# Side-chain changes in a minibinder against a Bacteroidota DUF5020 protein

Target sequence: MKTLVFLSSFLISVSLSAQNIQLHYDFGKDRKFFTATLEMFKPDTLGSTFWFVDLDYSSNFDFDGEFRSMSAAYWEISREFYIPGIKKIKGIEQLAFHIEYNDGFGAGRDTASNIMTAFTFNSVFLTGFSYPIRIGNTVFATMLLCRLPRGLDDPDFQFTTTWFQPVWKNRILLTGFIDVWSQDKIGNRDEKEIVFQSEPQIWFMITPKIAVGGEVEIDKNFPVGPADWQFIPTLGLRWEF

Starting binder: QEYYINLNDLLSKYYKITVGRNVKEEDLDEKIDKADEVIEKAMKGEKVEIEEPALRRIIMGNRIIYIAIEPLN

This is the structural model for those sequences.
């Protein structure tokens, strides 16, 4: 039966479905802090589950020059479902249903009161479809999603594609994502803007479970930070456990 | 005693809150000043009628973040 598709999509995902934690030093102009990421990908007989938590250690609060405390946490959880009978429909044999929830919070110094102030990011429910697209030897899990931000009346759209490609006999991992989504402009809800974010990563395996590497975060109109194109490199450690 | 202020707990009864950044608004200072009134009244349990977004500026690490405060409807 479809052994090649199984090997290229499932076996790569299954063999690398363990949890991992990453520690990055962010060299960006307005960054210069540590971030941590915990993430998990787990396929099963009904589909897959993916989640991550990003933690920023960028607090303005400083204890005698110690490592800065956490100032933000952002997380996503998604579930994909294989669609019963979909393999019988030519052209969409691998279509999957996708649901997702994004949430988080941050804290910083209010410039008017000079008091540390906490706030939540607007949580987002997403739903839509996912399809694996092969380009060369790499599979891109590609998604078209409807975004439903909490507290906003108008839905938005999101395009996402992700890759996870070991190369050089599993000595190097190339992984990352591209997200493009719509949102309301601040101060003018009659207009939309398009947000771009991508985080291509490269990891050099020191052991089968420990890597050194990093990413470049590439942003335009991202909700946190400058609106202009940003190119934000990191250096990091990755541990699969 | 010093505490963090939680803007969502304070404001969500009366307003929508959206995290944003970098606005090209000529009236940025006025919108920031309006947020002072909105928050002061909310501390007393009172709503301020607003037509345009009020903005609160937060420094998170080295990054500037604007919080937009908008009417619920």
């Amino acid at each position: 039966m479809k052994t090649l598709v199984f090997l290229s999509s499932f076996l790569i995902s299954v063999s690398l479905s363990a949890q991992n934690i990453q520690l990055h030093y962010d060299f960006g102009k307005d960054r210069k802090f540590f971030t941590a990421t915990l993430e998990m990908f787990k396929p099963d007989t009904l589909g897959s589950t993916f989640w991550f938590v990003d933690l920023d250690y960028s607090s303005n609060f400083d204890f005698d020059g110690e490592f800065r405390s956490m100032s933000a946490a952002y997380w996503e959880i998604s579930r994909e479902f294989y669609i019963p009978g979909i393999k019988k429909i030519k052209g969409i044999e691998q279509l999957a249903f996708h649901i997702e929830y994004n949430d988080g919070f941050g804290a910083g110094r209010d410039t008017a009161s000079n008091i540390m102030t906490a706030f939540t990011f607007n949580s987002v429910f997403l739903t839509g479809f996912s399809y694996p697209i092969r380009i060369g030897n790499t599979v891109f899990a590609t998604m078209l999603l409807c975004r439903l931000p909490r507290g906003l009346d108008d839905p938005d759209f999101q395009f996402t594609t992700t890759w996870f490609q070991p190369v050089w006999k599993n000595r190097i991992l190339l992984t990352g994502f591209i997200d493009v989504w719509s949102q309301d402009k601040i101060g003018n809800r009659d207009e939309k803007e398009i947000v771009f974010q991508s985080e291509p990563q490269i990891w050099f395996m020191i052991t089968p479970k420990i890597a050194v590497g990093g990413e470049v975060e590439i942003d335009k109109n991202f909700p946190v930070g400058p609106a202009d194109w940003q190119f934000i490199p990191t250096l990091g450690l990755r541990w699969e456990f | 005693q010093e505490y963090y202020i939680n803007l969502n707990d304070l404001l969500s009864k009366y307003y929508k809150i959206t995290v944003g950044r970098n606005v090209k608004e000529e009236d940025l200072d006025e919108k920031i000043d309006k947020a002072d009134e909105v928050i002061e009244k909310a501390m007393k349990g009172e709503k301020v009628e607003i037509e345009e977004p009020a903005l609160r500026r937060i420094i998170m690490g080295n990054r500037i973040i604007y919080i937009a405060i908008e009417p619920l409807n």

The target is a DUF5020 domain-containing protein from unclassified Bacteroidota, possibly represented here by one domain. The 73-residue binder initially lay along the target strands spanning Ala107 to Thr120, with further contacts near target Arg31, Asp56, Arg189 and Val224. All structures and binding effects below are predictions and, however plausible, were not measured.

Each variant was made from the current lead, initially the starting binder. Changes always refer to the binder.

## N8G and R56L

Versus the starting binder, this variant was predicted to be about an equally good binder. Binder Asn8, in helix 1, had hydrogen-bonded to target Thr120, which glycine could not do with no side chain. Leucine at binder position 56, in strand 2, gave up a salt bridge to target Asp110. Both interactions may have been dispensable, or their loss offset elsewhere. Neither change was kept.

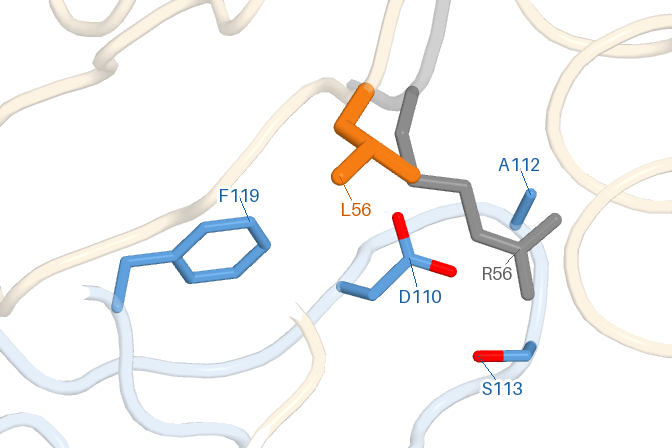
R56L near target Asp110 and Ala112, with the old side chain gray, the new one orange and target residues blue. Throughout, dashed lines are the polar contacts of just the one model drawn; the description keeps to bonds found in a majority of the models.

## Y4M and K16R

In this variant, the modelled bond with the target was stronger than in the current lead. In the binder's N-terminal loop, Met4 retained tyrosine's contacts with target Met116 and Thr117 and exchanged Ala107 for Ala118. Binder Arg16, in strand 1, remained near like-charged target Arg189 but added contact with Leu152 and a salt bridge to Asp184. Arginine's longer reach may have helped, although neither change was tested alone. Both were carried forward.

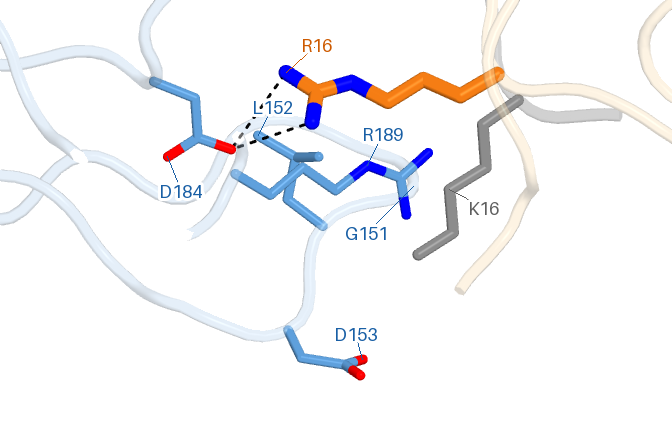
K16R among target Leu152, Asp184 and Arg189.

## N8G and R63I

With N8G and R63I, predicted binding weakened. Binder Gly8 again lost the hydrogen bonds to target Thr120. At binder loop position 63, isoleucine touched target Phe33 and Val224 but forfeited arginine's salt bridge to target Asp56. Because N8G had been tolerated earlier, a purely hydrophobic residue near this acid was the likelier cause. The lead was unchanged.

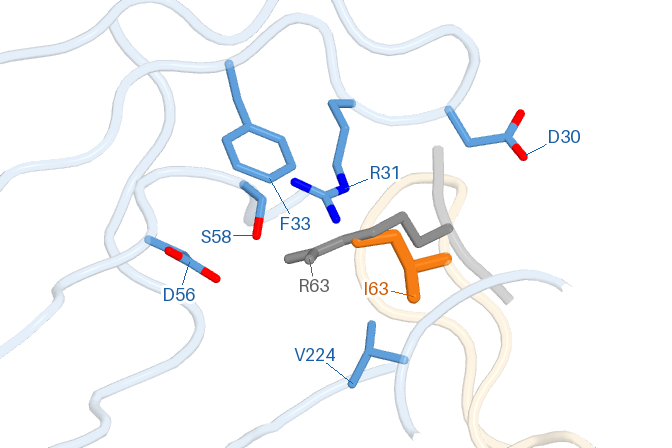
R63I near target Arg31, Phe33, Asp56 and Val224.

## N8Q and N62K

Relative to the current lead, N8Q with N62K was predicted to disfavor complex formation. Binder Gln8 preserved the hydrogen bonds to target Thr120. Binder Lys62, in a loop, lost asparagine's hydrogen bond to the backbone of target Arg31 and lay against target Asp30 and Lys32. That lost bond was a plausible cause, and the pair was discarded.

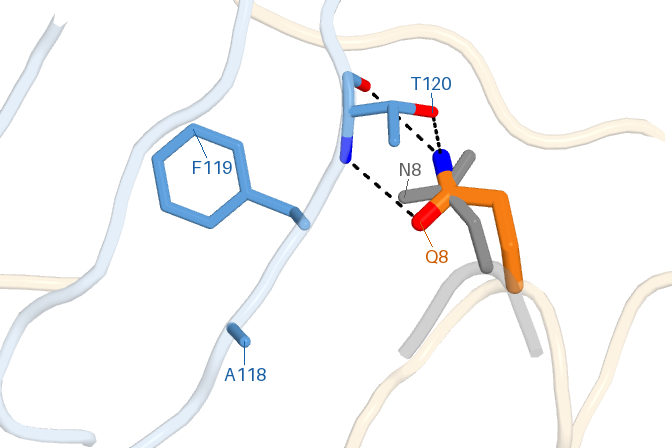
N8Q beside target Phe119 and Thr120.

## L7Q, P53V and E70A

With these changes, the binder was expected to bind less tightly. Binder Gln7 hydrogen-bonded to target Thr117, but the backbone bonds from binder residues 5 and 7 to target Met116 and Ala118 disappeared. Binder Val53, like proline, touched target Gly187. In binder strand 3, Ala70 lost glutamate's hydrogen bond to that glycine and its salt bridge to target Arg189. Either set of losses could explain the result, and nothing was retained.

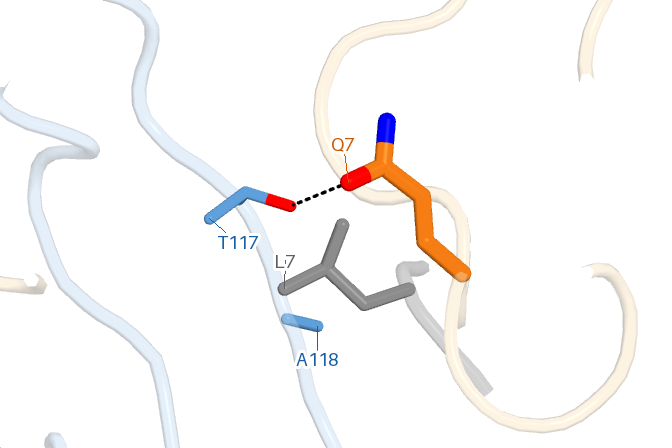
L7Q beside target Thr117 and Ala118.

## R56L and R63Q

Versus the current lead, this variant was probably the stronger binder, according to the prediction. Binder Leu56 again lost the salt bridge to target Asp110. Binder Gln63 lost the one to target Asp56, but stayed against target Arg31 and Phe33 without arginine's positive charge. Glutamine may have relieved repulsion from Arg31 while remaining polar, unlike isoleucine. The pair became part of the lead.

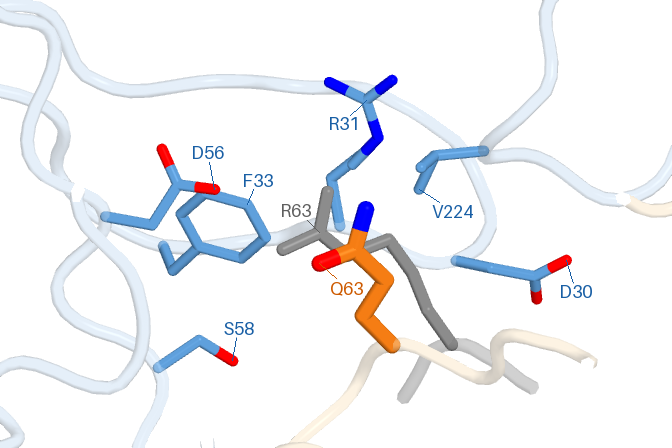
R63Q near target Arg31, Phe33 and Asp56.

## N6V and L7V

In this variant, the computed bond with the target was about as strong as in the current lead. Binder residue 6, in the N-terminal loop, only grazed target Ala118 before and after. Binder Val7 lost leucine's contacts with target Thr117 and Phe119 but kept the backbone hydrogen bond to Ala118, suggesting that this bond mattered more than side-chain bulk. The lead stood.

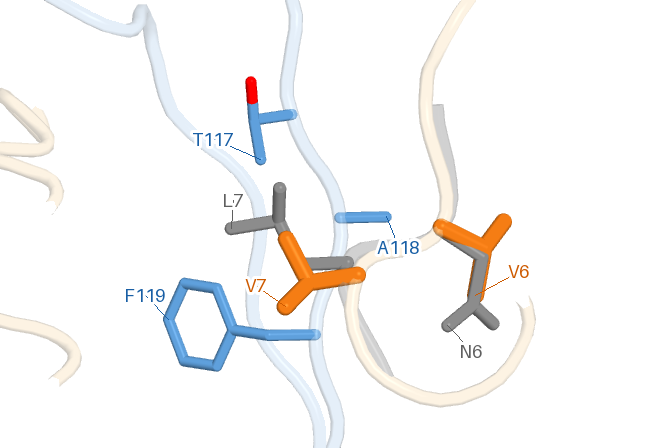
L7V and N6V along target Thr117, Ala118 and Phe119.

## N6Y and G20W

With N6Y and G20W, predicted binding held roughly steady. Binder Tyr6 spread across target Phe105 and Ala118 to Thr120, while binder Trp20, in strand 1, reached target Ile186. Both replaced residues that had scarcely met the target, yet the added aromatic surface brought no evident benefit, and neither was adopted.

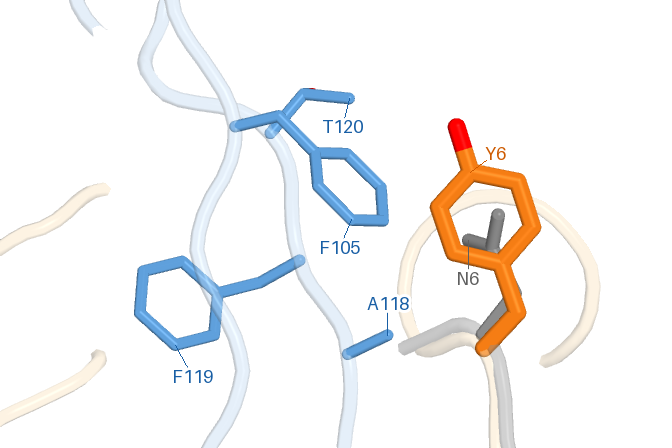
N6Y against target Phe105, Ala118, Phe119 and Thr120.

## D36Q and I58V

Relative to the current lead, these changes left modelled complex formation essentially unaffected. In binder helix 2, Gln36 replaced an acid close to target Asp110 with a hydrogen bond to it. Binder Val58, in strand 2, kept contact with target Gly108 and Arg109 but no longer reached Asp110. A small gain and loss may have cancelled. The lead was retained.

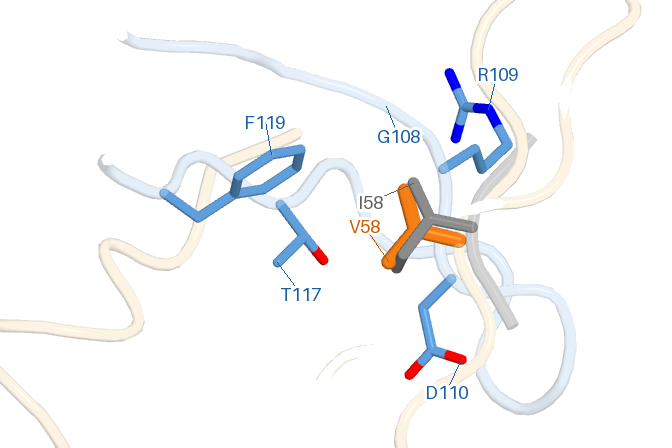
I58V beside target Gly108, Arg109 and Asp110.

## I5L, N22E and R57K

With these changes, the binder appeared in the model to bind less tightly. Binder Leu5 kept its backbone bonds but lost contact with target Ile115. Binder Glu22, in a loop, lost asparagine's hydrogen bond to the backbone of target Asn221. Binder Lys57, in strand 2, preserved the backbone bonds to target Thr111 but not arginine's side-chain hydrogen bond. The losses may have added up, and none of the changes was kept.

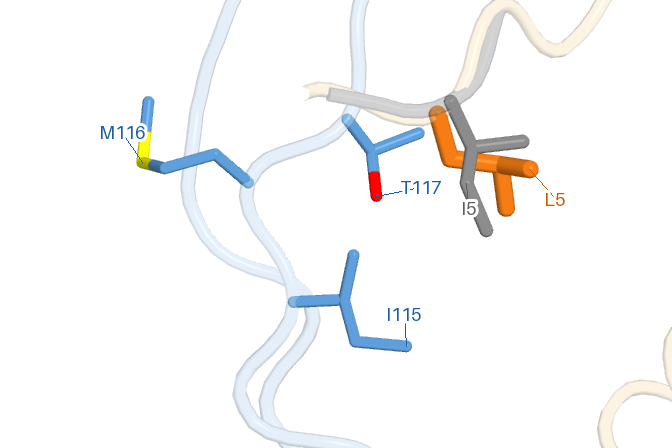
I5L near target Ile115, Met116 and Thr117.

## R16F and I65L

Versus the current lead, this variant was expected to bind about equally well. Binder Phe16 lay against target Gly151, Leu152 and Arg189, shedding both the salt bridge to Asp184 and the like-charge approach to Arg189. Binder residue 65, in strand 3, shifted from target Val224 to Phe119. The salt bridge therefore seemed replaceable, but the variant was not adopted.

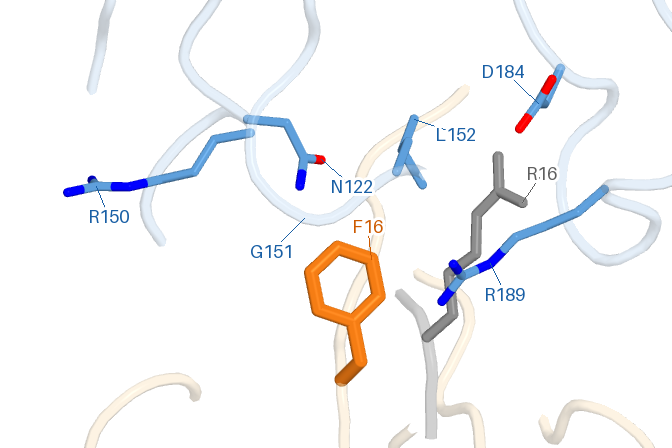
R16F among target Gly151, Leu152, Asp184 and Arg189.

## D36N and I59D

In this variant, the predicted bond with the target was stronger than in the current lead. Binder Asn36 still touched target Ala112, without placing a negative charge near target Asp110. Binder Asp59, in strand 2, kept the backbone pairing with target Arg109 but lost contact with Thr111. Binder Gln63 gained hydrogen bonds to target Arg31 and Asp56, which may have contributed. Charge relief alone was an uncertain explanation, since D36Q with I58V had brought no gain. Both changes were carried forward.

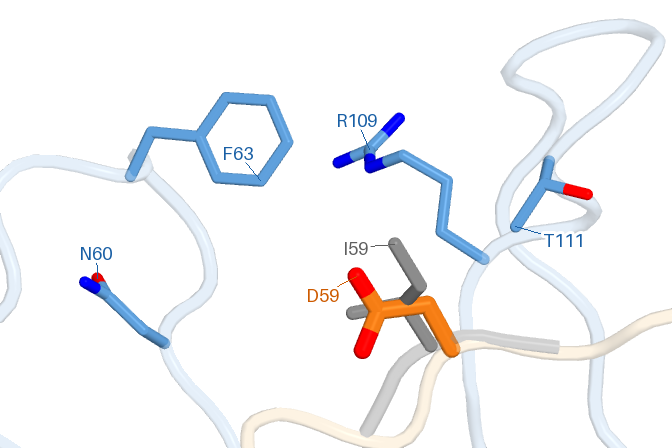
I59D near target Asn60, Arg109 and Thr111.

## N22D and D59Y

With N22D and D59Y, computed binding weakened. Binder Asp22 formed a backbone hydrogen bond with target Gly225, where asparagine had made only slight contacts. Binder Tyr59 kept the pairing with target Arg109 and regained contact with Thr111. Binder Met60 lost a backbone bond to target Ser58, but the contacts did not clearly explain the decline. The lead was unchanged.

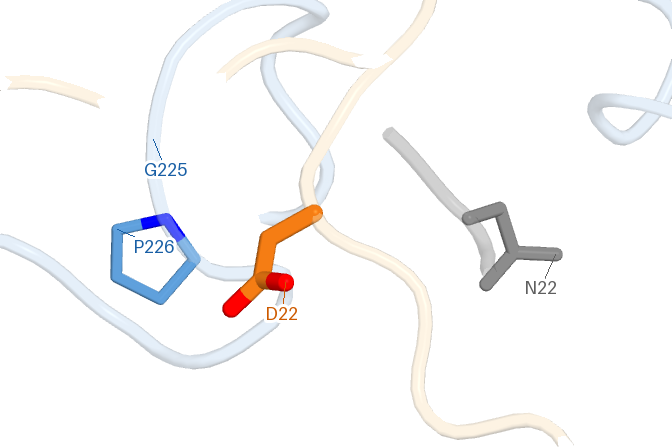
N22D near target Gly225 and Pro226, with the old binder laid onto the new pose.

## I17Q, N22Q and N36Q

Relative to the current lead, these changes were predicted to disfavor complex formation strongly. The variant could not be placed reliably on the target, so its contacts were unknown. Binder Ile17, in strand 1, and Asn22 had only brushed the target, and binder Gln36 had been tolerated before. A polar residue in place of Ile17 might have disturbed the binder's fold, but this was conjecture. The variant was discarded.

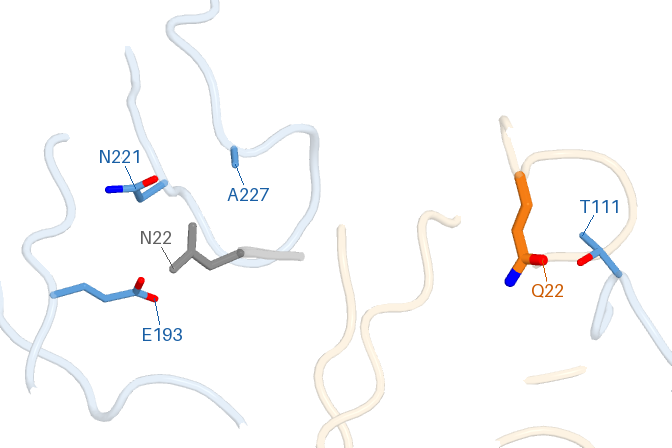
N22Q near target Asn221 and Ala227, with the variant laid onto the earlier design's pose.

## V19P, L55Y and I65A

With these changes, the binder was predicted to bind more tightly. Binder Pro19, in strand 1, kept valine's contacts with target Phe119 and Phe121 but lost a backbone bond to Asn122. Binder Ala65 withdrew from target Phe119 and Val224, while binder Tyr55, in strand 2, reached Val224 from a position that had lacked stable contact. Shrinking one side chain and enlarging another may have improved the fit around Val224. All three were carried forward.

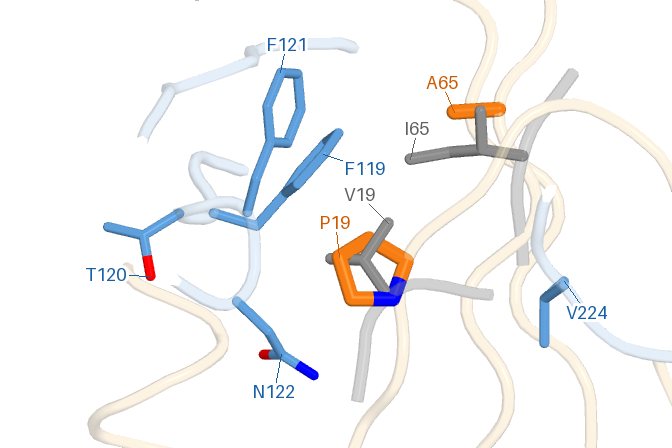
V19P and I65A near target Phe119, Phe121 and Val224.

## R21Q and N62I

Versus the current lead, this variant was modelled as the weaker binder. In a binder loop, Gln21 lost arginine's salt bridges to target Glu217 and Asp219 and its backbone bond to Pro223. Binder Ile62 lost asparagine's hydrogen bonds to target Arg68 and the backbones of Arg31 and Lys32. As with N62K, removing the amide may have been costly, although R21Q could equally have been responsible. Neither was kept.

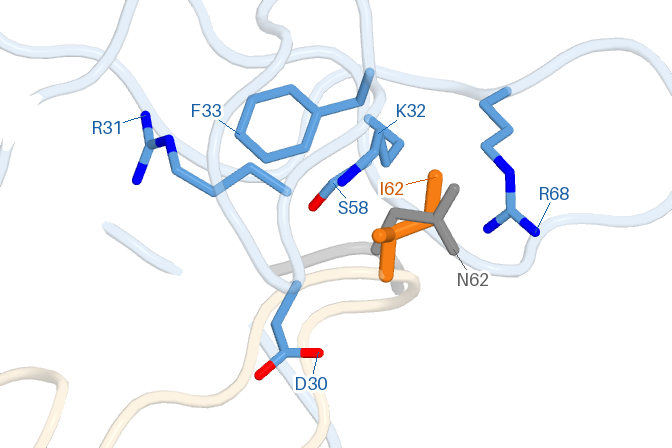
N62I among target Arg31, Lys32, Phe33 and Arg68.

## E2G, L7F and D59E

In this variant, the expected bond with the target was weaker than in the current lead. Binder Gly2, in the N-terminal loop, lost glutamate's salt bridge to target Arg109 and its contact with Met116, while binder Glu59 formed a new bridge to Arg109. Binder Phe7 left target Phe119 for Asp110 and Ile115, and binder Met60 lost a backbone bond to target Ser59. The new bridge apparently did not compensate, and the lead stood.

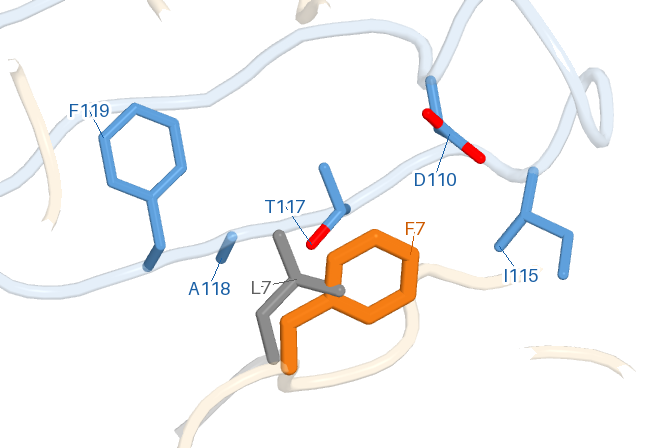
L7F near target Asp110, Ile115, Thr117 and Phe119.

## The resulting design and the target's preferences

The best design carried Y4M, K16R, V19P, D36N, L55Y, R56L, I59D, R63Q and I65A. It was predicted to bind far better than the starting binder, with a confidently modelled interface.

Final binder: QEYMINLNDLLSKYYRITPGRNVKEEDLDEKIDKANEVIEKAMKGEKVEIEEPAYLRIDMGNQIAYIAIEPLN

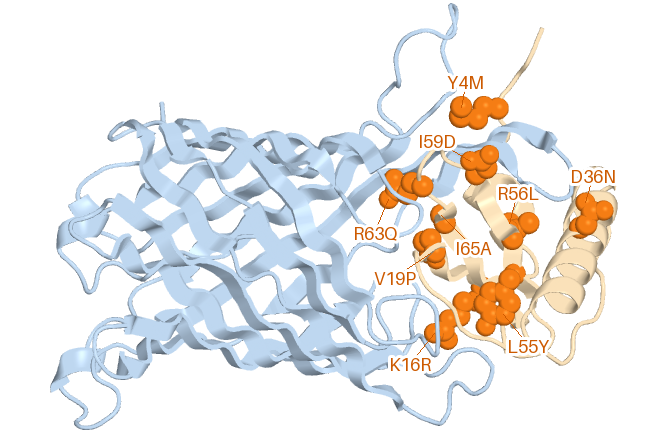
The final complex, with the target pale blue, the binder pale orange and side chains that differ from the start shown as orange spheres.

Because changes came in groups, preferences at single positions remained inferences. The predictions favored backbone pairing of binder residues 5 and 7 with target Met116 and Ala118, and of binder residues 57 and 59 with target Thr111 and Arg109. Hydrophobic binder side chains supported this framework: Met4, Ile5 and an aliphatic residue at 7 along target Ile115 to Phe119, Pro19 against target Phe119 and Phe121, and Tyr55, accompanied by a small Ala65, against target Val224.

Around target Arg31 and Asp56, the predictions favored neutral amides at binder positions 62 and 63 over basic or aliphatic residues. They also favored binder Asn36 with Asp59, and retaining binder Glu2 opposite target Arg109 and binder Arg21 opposite target Glu217 and Asp219. Binder position 16 accepted arginine or phenylalanine against target Leu152.

Changes to avoid, on this evidence, were replacing binder Asn22 or Asn62, placing glutamine or phenylalanine at 7, enlarging Asp59, and possibly making position 17 polar. Extra aromatic bulk at binder positions 6 and 20 offered no predicted advantage.